Fitting a Nanobody to a Rhizobium DUF6894 Protein

How does a binder grip a surface crowded with charged side chains? Water already solvates such groups well, and whatever displaces it has to offer something in return. That was the problem posed by a DUF6894 domain-containing protein from Rhizobium, whose binding site mixed glutamates, aspartates and arginines with nonpolar residues. Every structure and every change in binding described here was computed, not measured.

The target was: MERLEMGSALPTYYFHIKHADHIVLDPDGEMFLDLNAAREEAGEALRELVGRAILSNQKELPQAIEIRDVHGHLAAEVHIDAAIPQIAHRKRDR

The starting nanobody, numbered sequentially along its chain, was: EVQLVESGGGLVQPGRSLTLSCAASGSAFRFAEYGWYRQAPGKQRELVAAIFLTDTDYADSVKGRFTISRDNAKNSIYLQMNSLRPEDTALYYCARFTVSSGGEVYWGQGTQVTVSS

The two are predicted to dock like this:
Amino acid sequence: MERLEMGSALPTYYFHIKHADHIVLDPDGEMFLDLNAAREEAGEALRELVGRAILSNQKELPQAIEIRDVHGHLAAEVHIDAAIPQIAHRKRDR
Amino acid sequence: EVQLVESGGGLVQPGRSLTLSCAASGSAFRFAEYGWYRQAPGKQRELVAAIFLTDTDYADSVKGRFTISRDNAKNSIYLQMNSLRPEDTALYYCARFTVSSGGEVYWGQGTQVTVSS
Repeated sequence: MERLEMGSALPTYYFHIKHADHIVLDPDGEMFLDLNAAREEAGEALRELVGRAILSNQKELPQAIEIRDVHGHLAAEVHIDAAIPQIAHRKRDR
Repeated sequence: EVQLVESGGGLVQPGRSLTLSCAASGSAFRFAEYGWYRQAPGKQRELVAAIFLTDTDYADSVKGRFTISRDNAKNSIYLQMNSLRPEDTALYYCARFTVSSGGEVYWGQGTQVTVSS
């Protein structure tokens, strides 16, 4: 009983990391409670990826995470502008 | 809440191999940095190996002998230690940190590795 899955399976989402000229595919995916939980984690992931790129003095920053389901359908996209509003303001000034 | 539990330490002879494991809990396992650190008596804690996604980094003293890896399905991080030497003797800690959280580091309680004849 304790190891029996209850009800329908939780959704699996894949976080593909979108750069200006390429995408880094997520080979593993992860089970989430729902799409909102996946959106929250994608925001955290993107902030971490951008922060590490900046600290490593990389010229190109990851721009978004595409959240896709097991069928490859785009369920949501978290943009760097939404995850880090300070960057969105800088882009507008140009 | 983040919890890290190390295992796999023990007493081994020089030249032998050992695999350390770190079971991690908490959200966003895949997008945090994990590291193995070690501290021998009377010495400062030092980085042994680190992993973020597929990117790895190693202390010069262990390059070519130690390998850090991760299994996302098991929420686990491993340290494969080959060609062990007496100077590898230390308490080994698993650590988790993120840049986005201000660099706060979470530590396990450690697992002892002793390399002796």

In the starting model, the binder's CDR1 loop reached from an acidic loop of the target to a helix, which CDR2 and CDR3 also touched. Its framework residue Asn72 hydrogen-bonded to target Asp28. Each mutant was made from the best design so far, the parent, and compared with it.

The first mutant changed arginine 30 to tyrosine and valine 99 to asparagine. Arg30, in CDR1, had formed salt bridges with target Asp26 and Glu30. Val99, in CDR3, had rested on target Gly51 and Leu55, its backbone hydrogen-bonded to Glu48. The pair was predicted to make the nanobody a far looser binder. No reliable bound structure emerged, and neither substitution could be blamed alone.

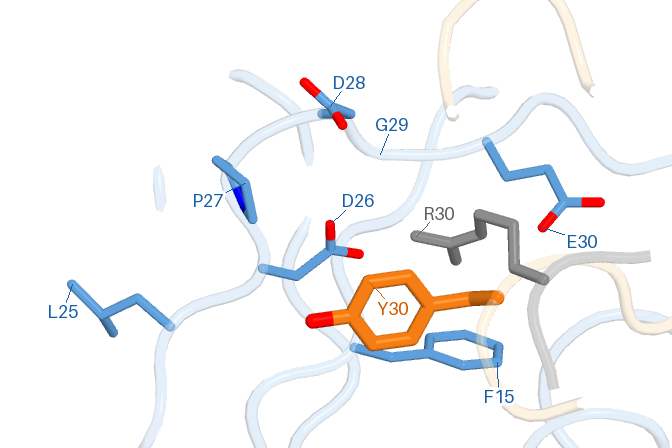
Arginine 30 to tyrosine is shown near target Asp26 and Glu30, with the old side chain gray, the new one orange and target residues blue. Each close-up shows one of several predicted models, with close polar atoms joined by dashes; a bond that most other predictions lack is treated as absent in the text.

Next came arginine 30 to glutamate, reversing the charge facing target Asp26 and Glu30. This mutant was predicted to bind worse. Glu30 sat close to those same carboxylates, so repulsion had presumably replaced attraction.

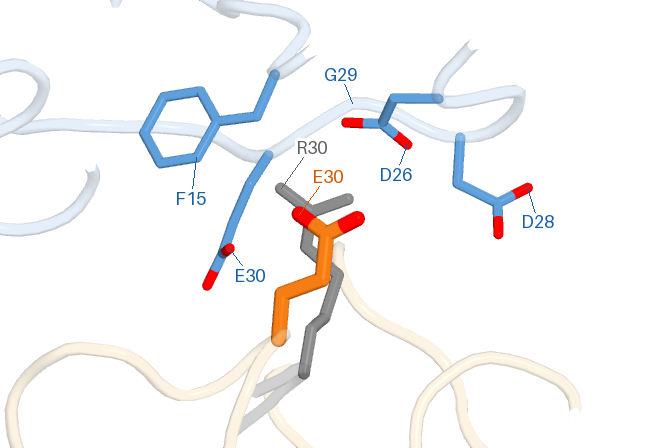
Arginine 30 to glutamate is shown beside target Asp26, Gly29 and Glu30.

Another mutant combined alanine 28 to asparagine, where CDR1 touched target Glu41, with valine 99 to aspartate, over target Gly51 and Leu55. After these substitutions, the nanobody was expected to bind much more loosely. Its placement became uncertain. A carboxylate against a nonpolar patch could be costly, though this mutant did not isolate that effect.

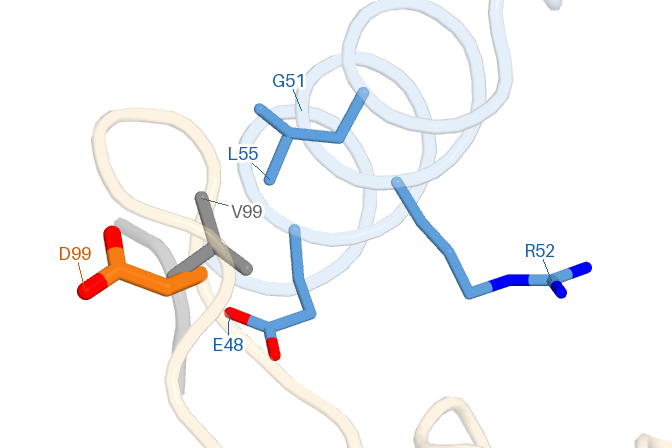
Valine 99 to aspartate is shown with target Glu48, Gly51, Arg52 and Leu55.

Arginine 30 to serine was then paired with threonine 98 to glycine. The arginine had bridged to the target's acidic loop, and Thr98, in CDR3, had leaned on target Glu48. With both in place, the binder was predicted to fall far short of the parent. It found no dependable position, perhaps because the salt bridges were gone and glycine made CDR3 more flexible.

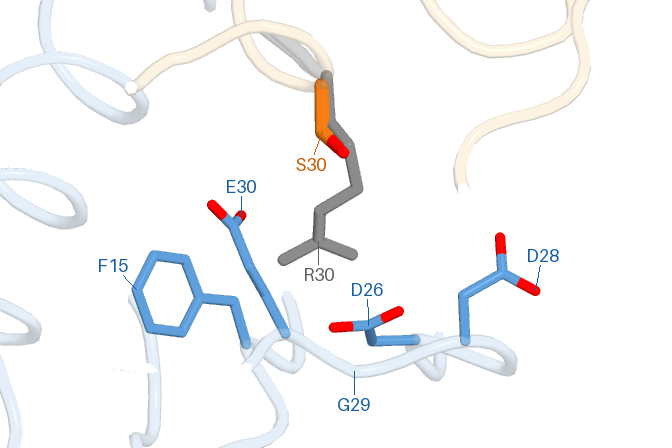
Arginine 30 to serine, laid onto the parent's pose, is shown near target Asp26 and Glu30.

Glutamate 33 to aspartate shortened the CDR1 side chain that formed a salt bridge with target Arg52. Taken on its own, it was predicted to disfavor binding strongly. The complex could no longer be modelled with confidence. Since the charge was unchanged, the reach supplied by one methylene group probably mattered.

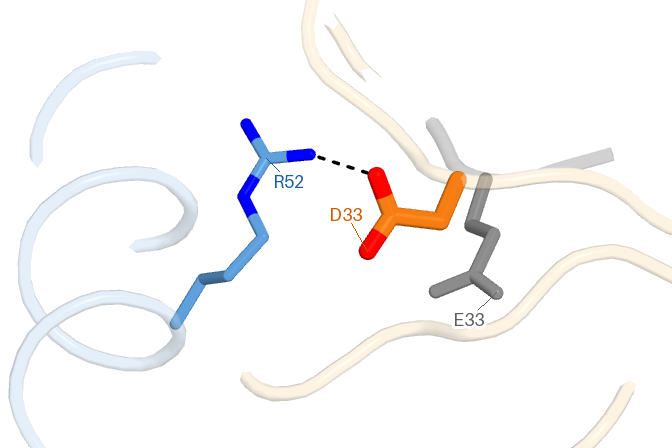
Glutamate 33 to aspartate is shown with target Arg52.

Alanine 28 to asparagine then returned alone, at the contact with target Glu41. Interaction with the target was predicted to be favored, and this mutant became the parent. Asn28 touched both Glu41 and Glu44, suggesting that a longer, polar side chain suited this stretch of helix. That also made Asp99 the likelier culprit in the earlier pair.

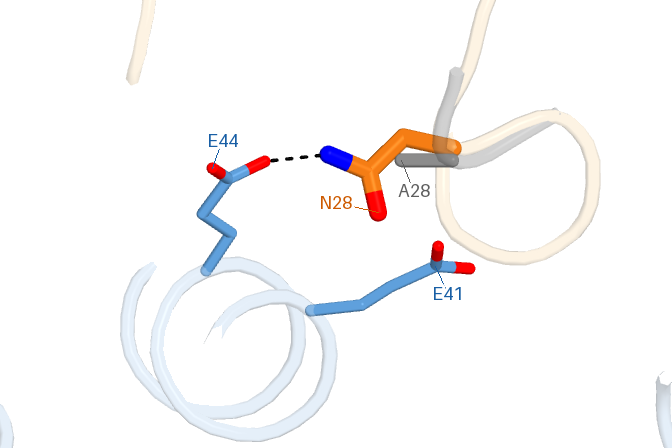
Alanine 28 to asparagine is shown against target Glu41 and Glu44.

The next mutant changed asparagine 28 to serine and, in CDR3, phenylalanine 97 to leucine, valine 99 to isoleucine and valine 105 to asparagine. Asn28 and Val99 had lain against the target helix, while the other two had no lasting contact. Together, these were computed to make a much looser binder. No trustworthy complex remained to explain why.

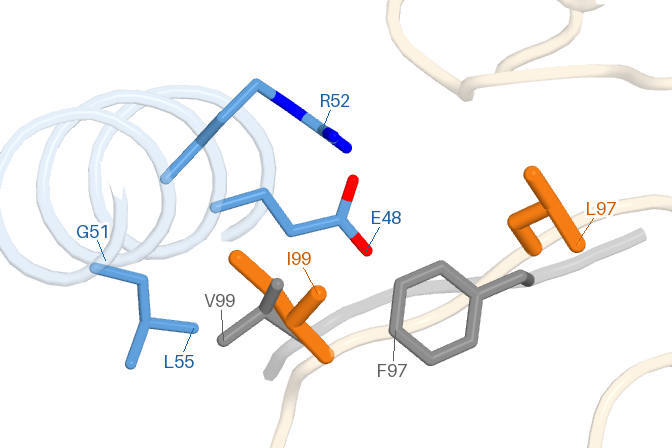
Valine 99 to isoleucine and phenylalanine 97 to leucine are shown with target Glu48, Gly51, Arg52 and Leu55.

Then came asparagine 28 to alanine, phenylalanine 31 to tyrosine, valine 99 to phenylalanine and serine 100 to threonine. Phe31, in CDR1, had nestled against target Phe15, Ala45 and Leu49; the others met the helix, Ser100 through hydrogen bonds to Glu48. This mutant was predicted to bind about equally well, and the parent stayed. Tyr31 still touched Phe15 and Ala45, Phe99 lay on target Arg52 and Leu55, and Thr100 kept the hydrogen bonds. Similar chemistry seemed to preserve the interface, although gains and losses might have cancelled.

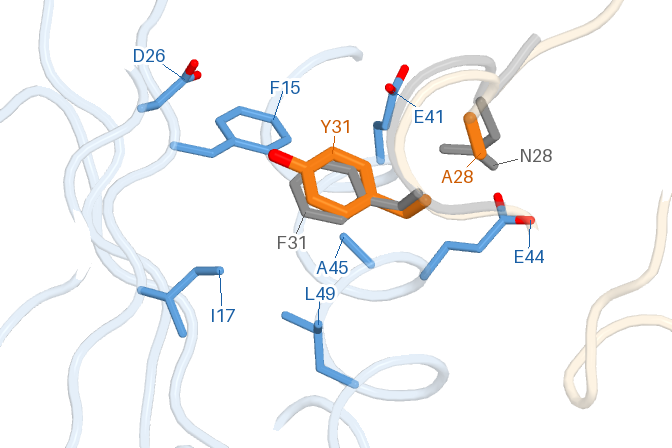
Phenylalanine 31 to tyrosine and asparagine 28 to alanine are shown with target Phe15, Glu41, Glu44 and Ala45.

Serine 27 to arginine, in CDR1, and serine 101 to glycine, in CDR3, replaced residues that had no persistent contact with the target. Afterward, the nanobody was predicted to bind more tightly, and both were carried forward. Arg27 formed salt bridges with target Glu40, Glu41 and Glu44, while Gly101 stayed unengaged. Positive charge beside that acidic cluster was the plausible reason, though it was not tested separately.

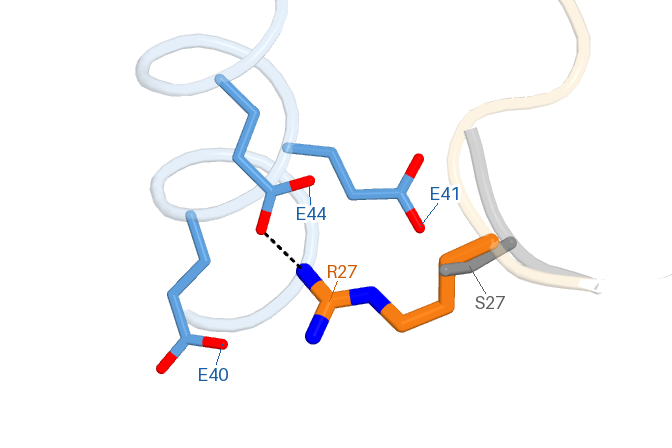
Serine 27 to arginine is shown with target Glu40, Glu41 and Glu44.

Arginine 27 to serine, at that cluster, was next combined with threonine 98 to arginine, beside target Glu48. With these in place, the binder was expected roughly to match the parent, which was retained. Ser27 lost the salt bridges, but Arg98 paired with target Glu44 and hydrogen-bonded to its backbone. One arginine may have compensated for the other.

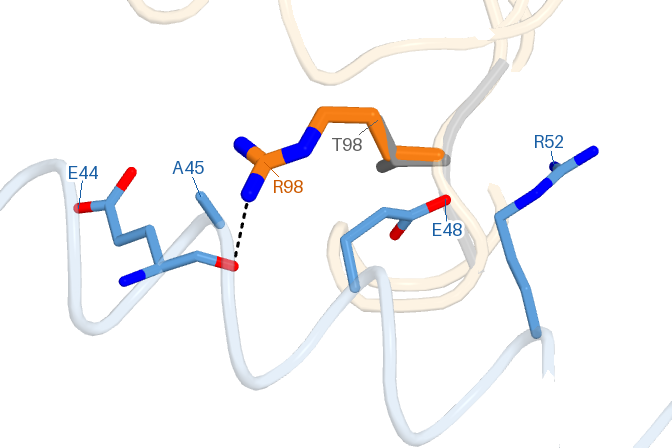
Threonine 98 to arginine is shown near target Glu44 and Glu48.

Another mutant joined arginine 27 to serine with phenylalanine 31 to tyrosine, phenylalanine 97 to tryptophan and threonine 98 to glutamine. On the target, the old residues had respectively met the acidic cluster, touched the Phe15 patch, grazed Arg52 and leaned on Glu48. Taken together, the substitutions were predicted to disfavor binding. Ser27 merely touched Glu41, Tyr31 lost Phe15, and Gln98 stayed on Glu48. Neutral glutamine presumably could not replace the missing charge.

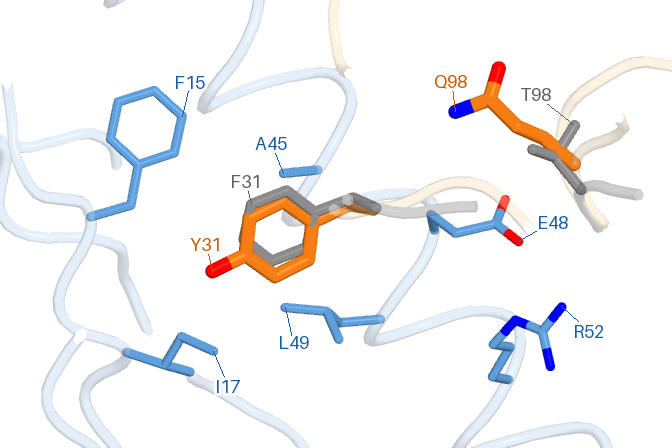
Phenylalanine 31 to tyrosine and threonine 98 to glutamine are shown with target Phe15, Ala45, Glu48 and Leu49.

Phenylalanine 52 to glutamine came with valine 99 to asparagine. Phe52, in CDR2, had covered target Glu48, Leu49 and Arg52, and Val99 had covered Gly51, Arg52 and Leu55. Interaction was computed to be strongly disfavored. Gln52 kept only Arg52, and binder Ser100 lost its backbone hydrogen bond to Glu48, although Asn99 stayed against the helix. Polar amides were probably poor replacements for nonpolar packing here.

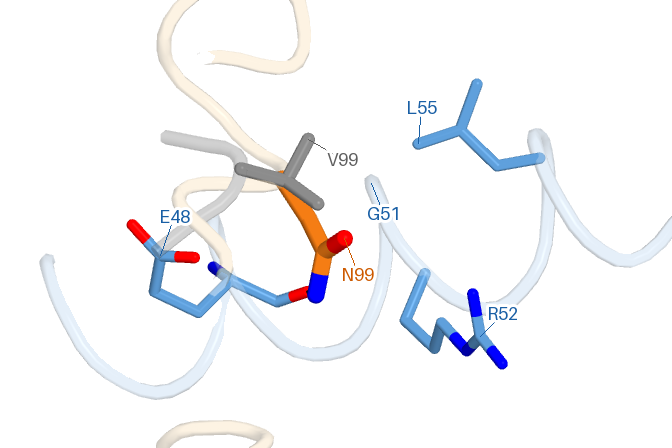
Valine 99 to asparagine is shown against target Glu48, Gly51, Arg52 and Leu55.

Phenylalanine 31 to tyrosine, on the target's Phe15 patch, was then paired with leucine 53 to methionine, where CDR2 brushed target Leu49. These were predicted to make the binder neither tighter nor looser, and were not kept. Tyr31 preserved the ring's contacts, and Met53 only skimmed target Ile17 and Leu49, so little seemed to have changed.

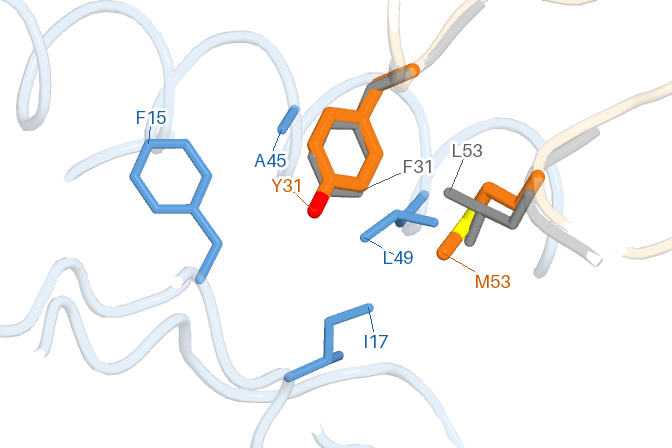
Phenylalanine 31 to tyrosine and leucine 53 to methionine are shown with target Phe15, Ile17, Ala45 and Leu49.

The following mutant changed arginine 27 to tyrosine, arginine 30 to leucine, phenylalanine 31 to tyrosine and serine 100 to arginine. The old arginines had held the target's acidic patches, Phe31 its nonpolar patch, and Ser100 its Arg47 and Glu48. This mutant was computed to bind far worse. It could not be placed convincingly, plausibly because both CDR1 arginines were gone.

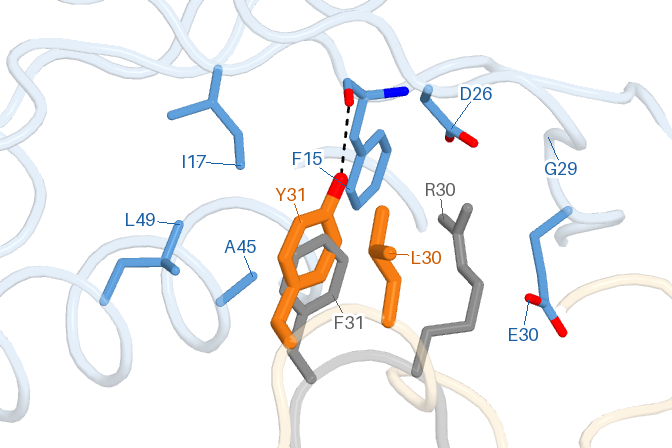
Phenylalanine 31 to tyrosine and arginine 30 to leucine are shown near target Phe15, Asp26, Glu30 and Ala45.

Arginine 30 to asparagine put a neutral amide in place of the partner of target Asp26 and Glu30. After this substitution, the nanobody was expected to bind more loosely. Asn30 scarcely reached target Gly29 and Glu30, suggesting that polarity could not stand in for length and positive charge.

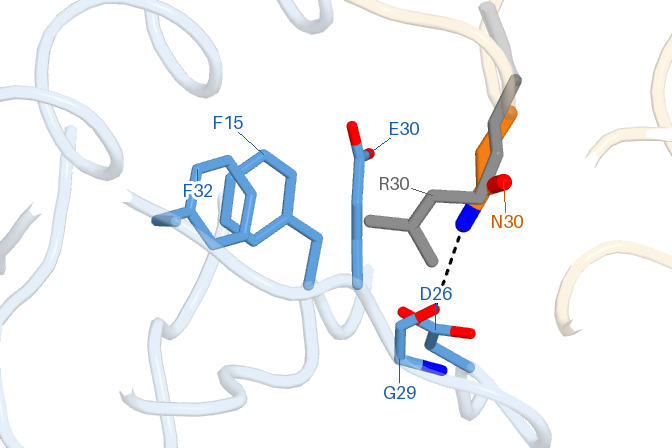
Arginine 30 to asparagine is shown beside target Asp26, Gly29 and Glu30.

A CDR3 mutant changed threonine 98 to arginine, valine 99 to phenylalanine, serine 100 to aspartate and valine 105 to asparagine. The first three had gathered around target Glu48, while Val105 had no steady partner. With these in place, the binder was predicted to outperform the parent, and it took the parent's place. The pose shifted: Phe99 spread over target Glu48, Gly51, Arg52 and Leu55, Asn28 hydrogen-bonded to the backbone of target Glu41, and Phe31 traded target Leu49 for Ile17. Yet Arg98 and Asn105 made no lasting contact, the hydrogen bonds to Glu48 vanished, and Asp100 sat near that like charge. Aromatic packing may have helped, but the contacts did not fully explain the gain.

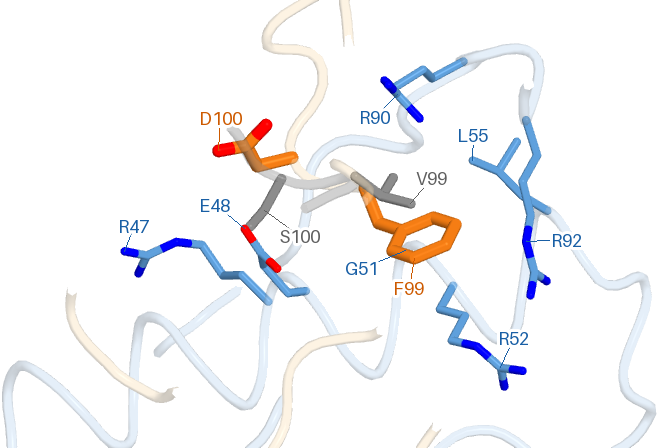
Valine 99 to phenylalanine and serine 100 to aspartate are shown with target Arg47, Glu48, Gly51, Arg52 and Leu55.

That mutant was the best overall, carrying Arg27, Asn28, Arg98, Phe99, Asp100, Gly101 and Asn105. It was predicted to bind far better than the starting nanobody, with moderate confidence in its modelled interface.

Its sequence was: EVQLVESGGGLVQPGRSLTLSCAASGRNFRFAEYGWYRQAPGKQRELVAAIFLTDTDYADSVKGRFTISRDNAKNSIYLQMNSLRPEDTALYYCARFRFDGGGENYWGQGTQVTVSS

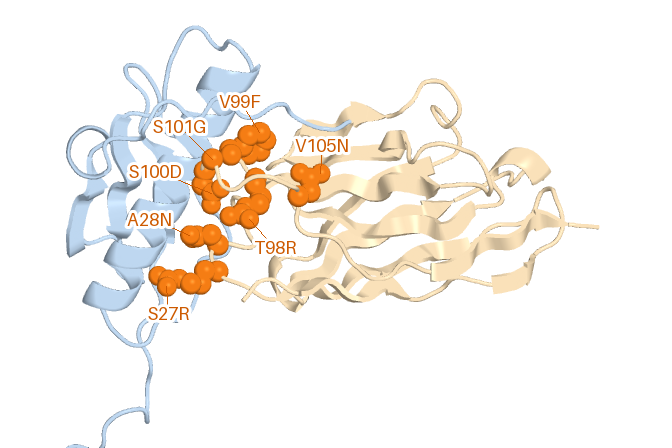
The final complex is shown with the target pale blue, the binder pale orange and side chains that differ from the start as orange spheres.

So what did this target want? The predictions favored long, complementary charges in the binder's CDR1: arginine at 30 for the target's acidic loop, glutamate at 33 for target Arg52, and probably arginine at 27 for the helix's glutamate cluster, with asparagine beside it at 28. They also favored nonpolar packing, apparently through an aromatic ring at 31, phenylalanine at 52, and valine or phenylalanine at 99, although those positions were only changed alongside others. The things to avoid were removing or reversing the charge at 30, shortening the side chain at 33 and, less certainly, putting polar side chains at 52 or 99.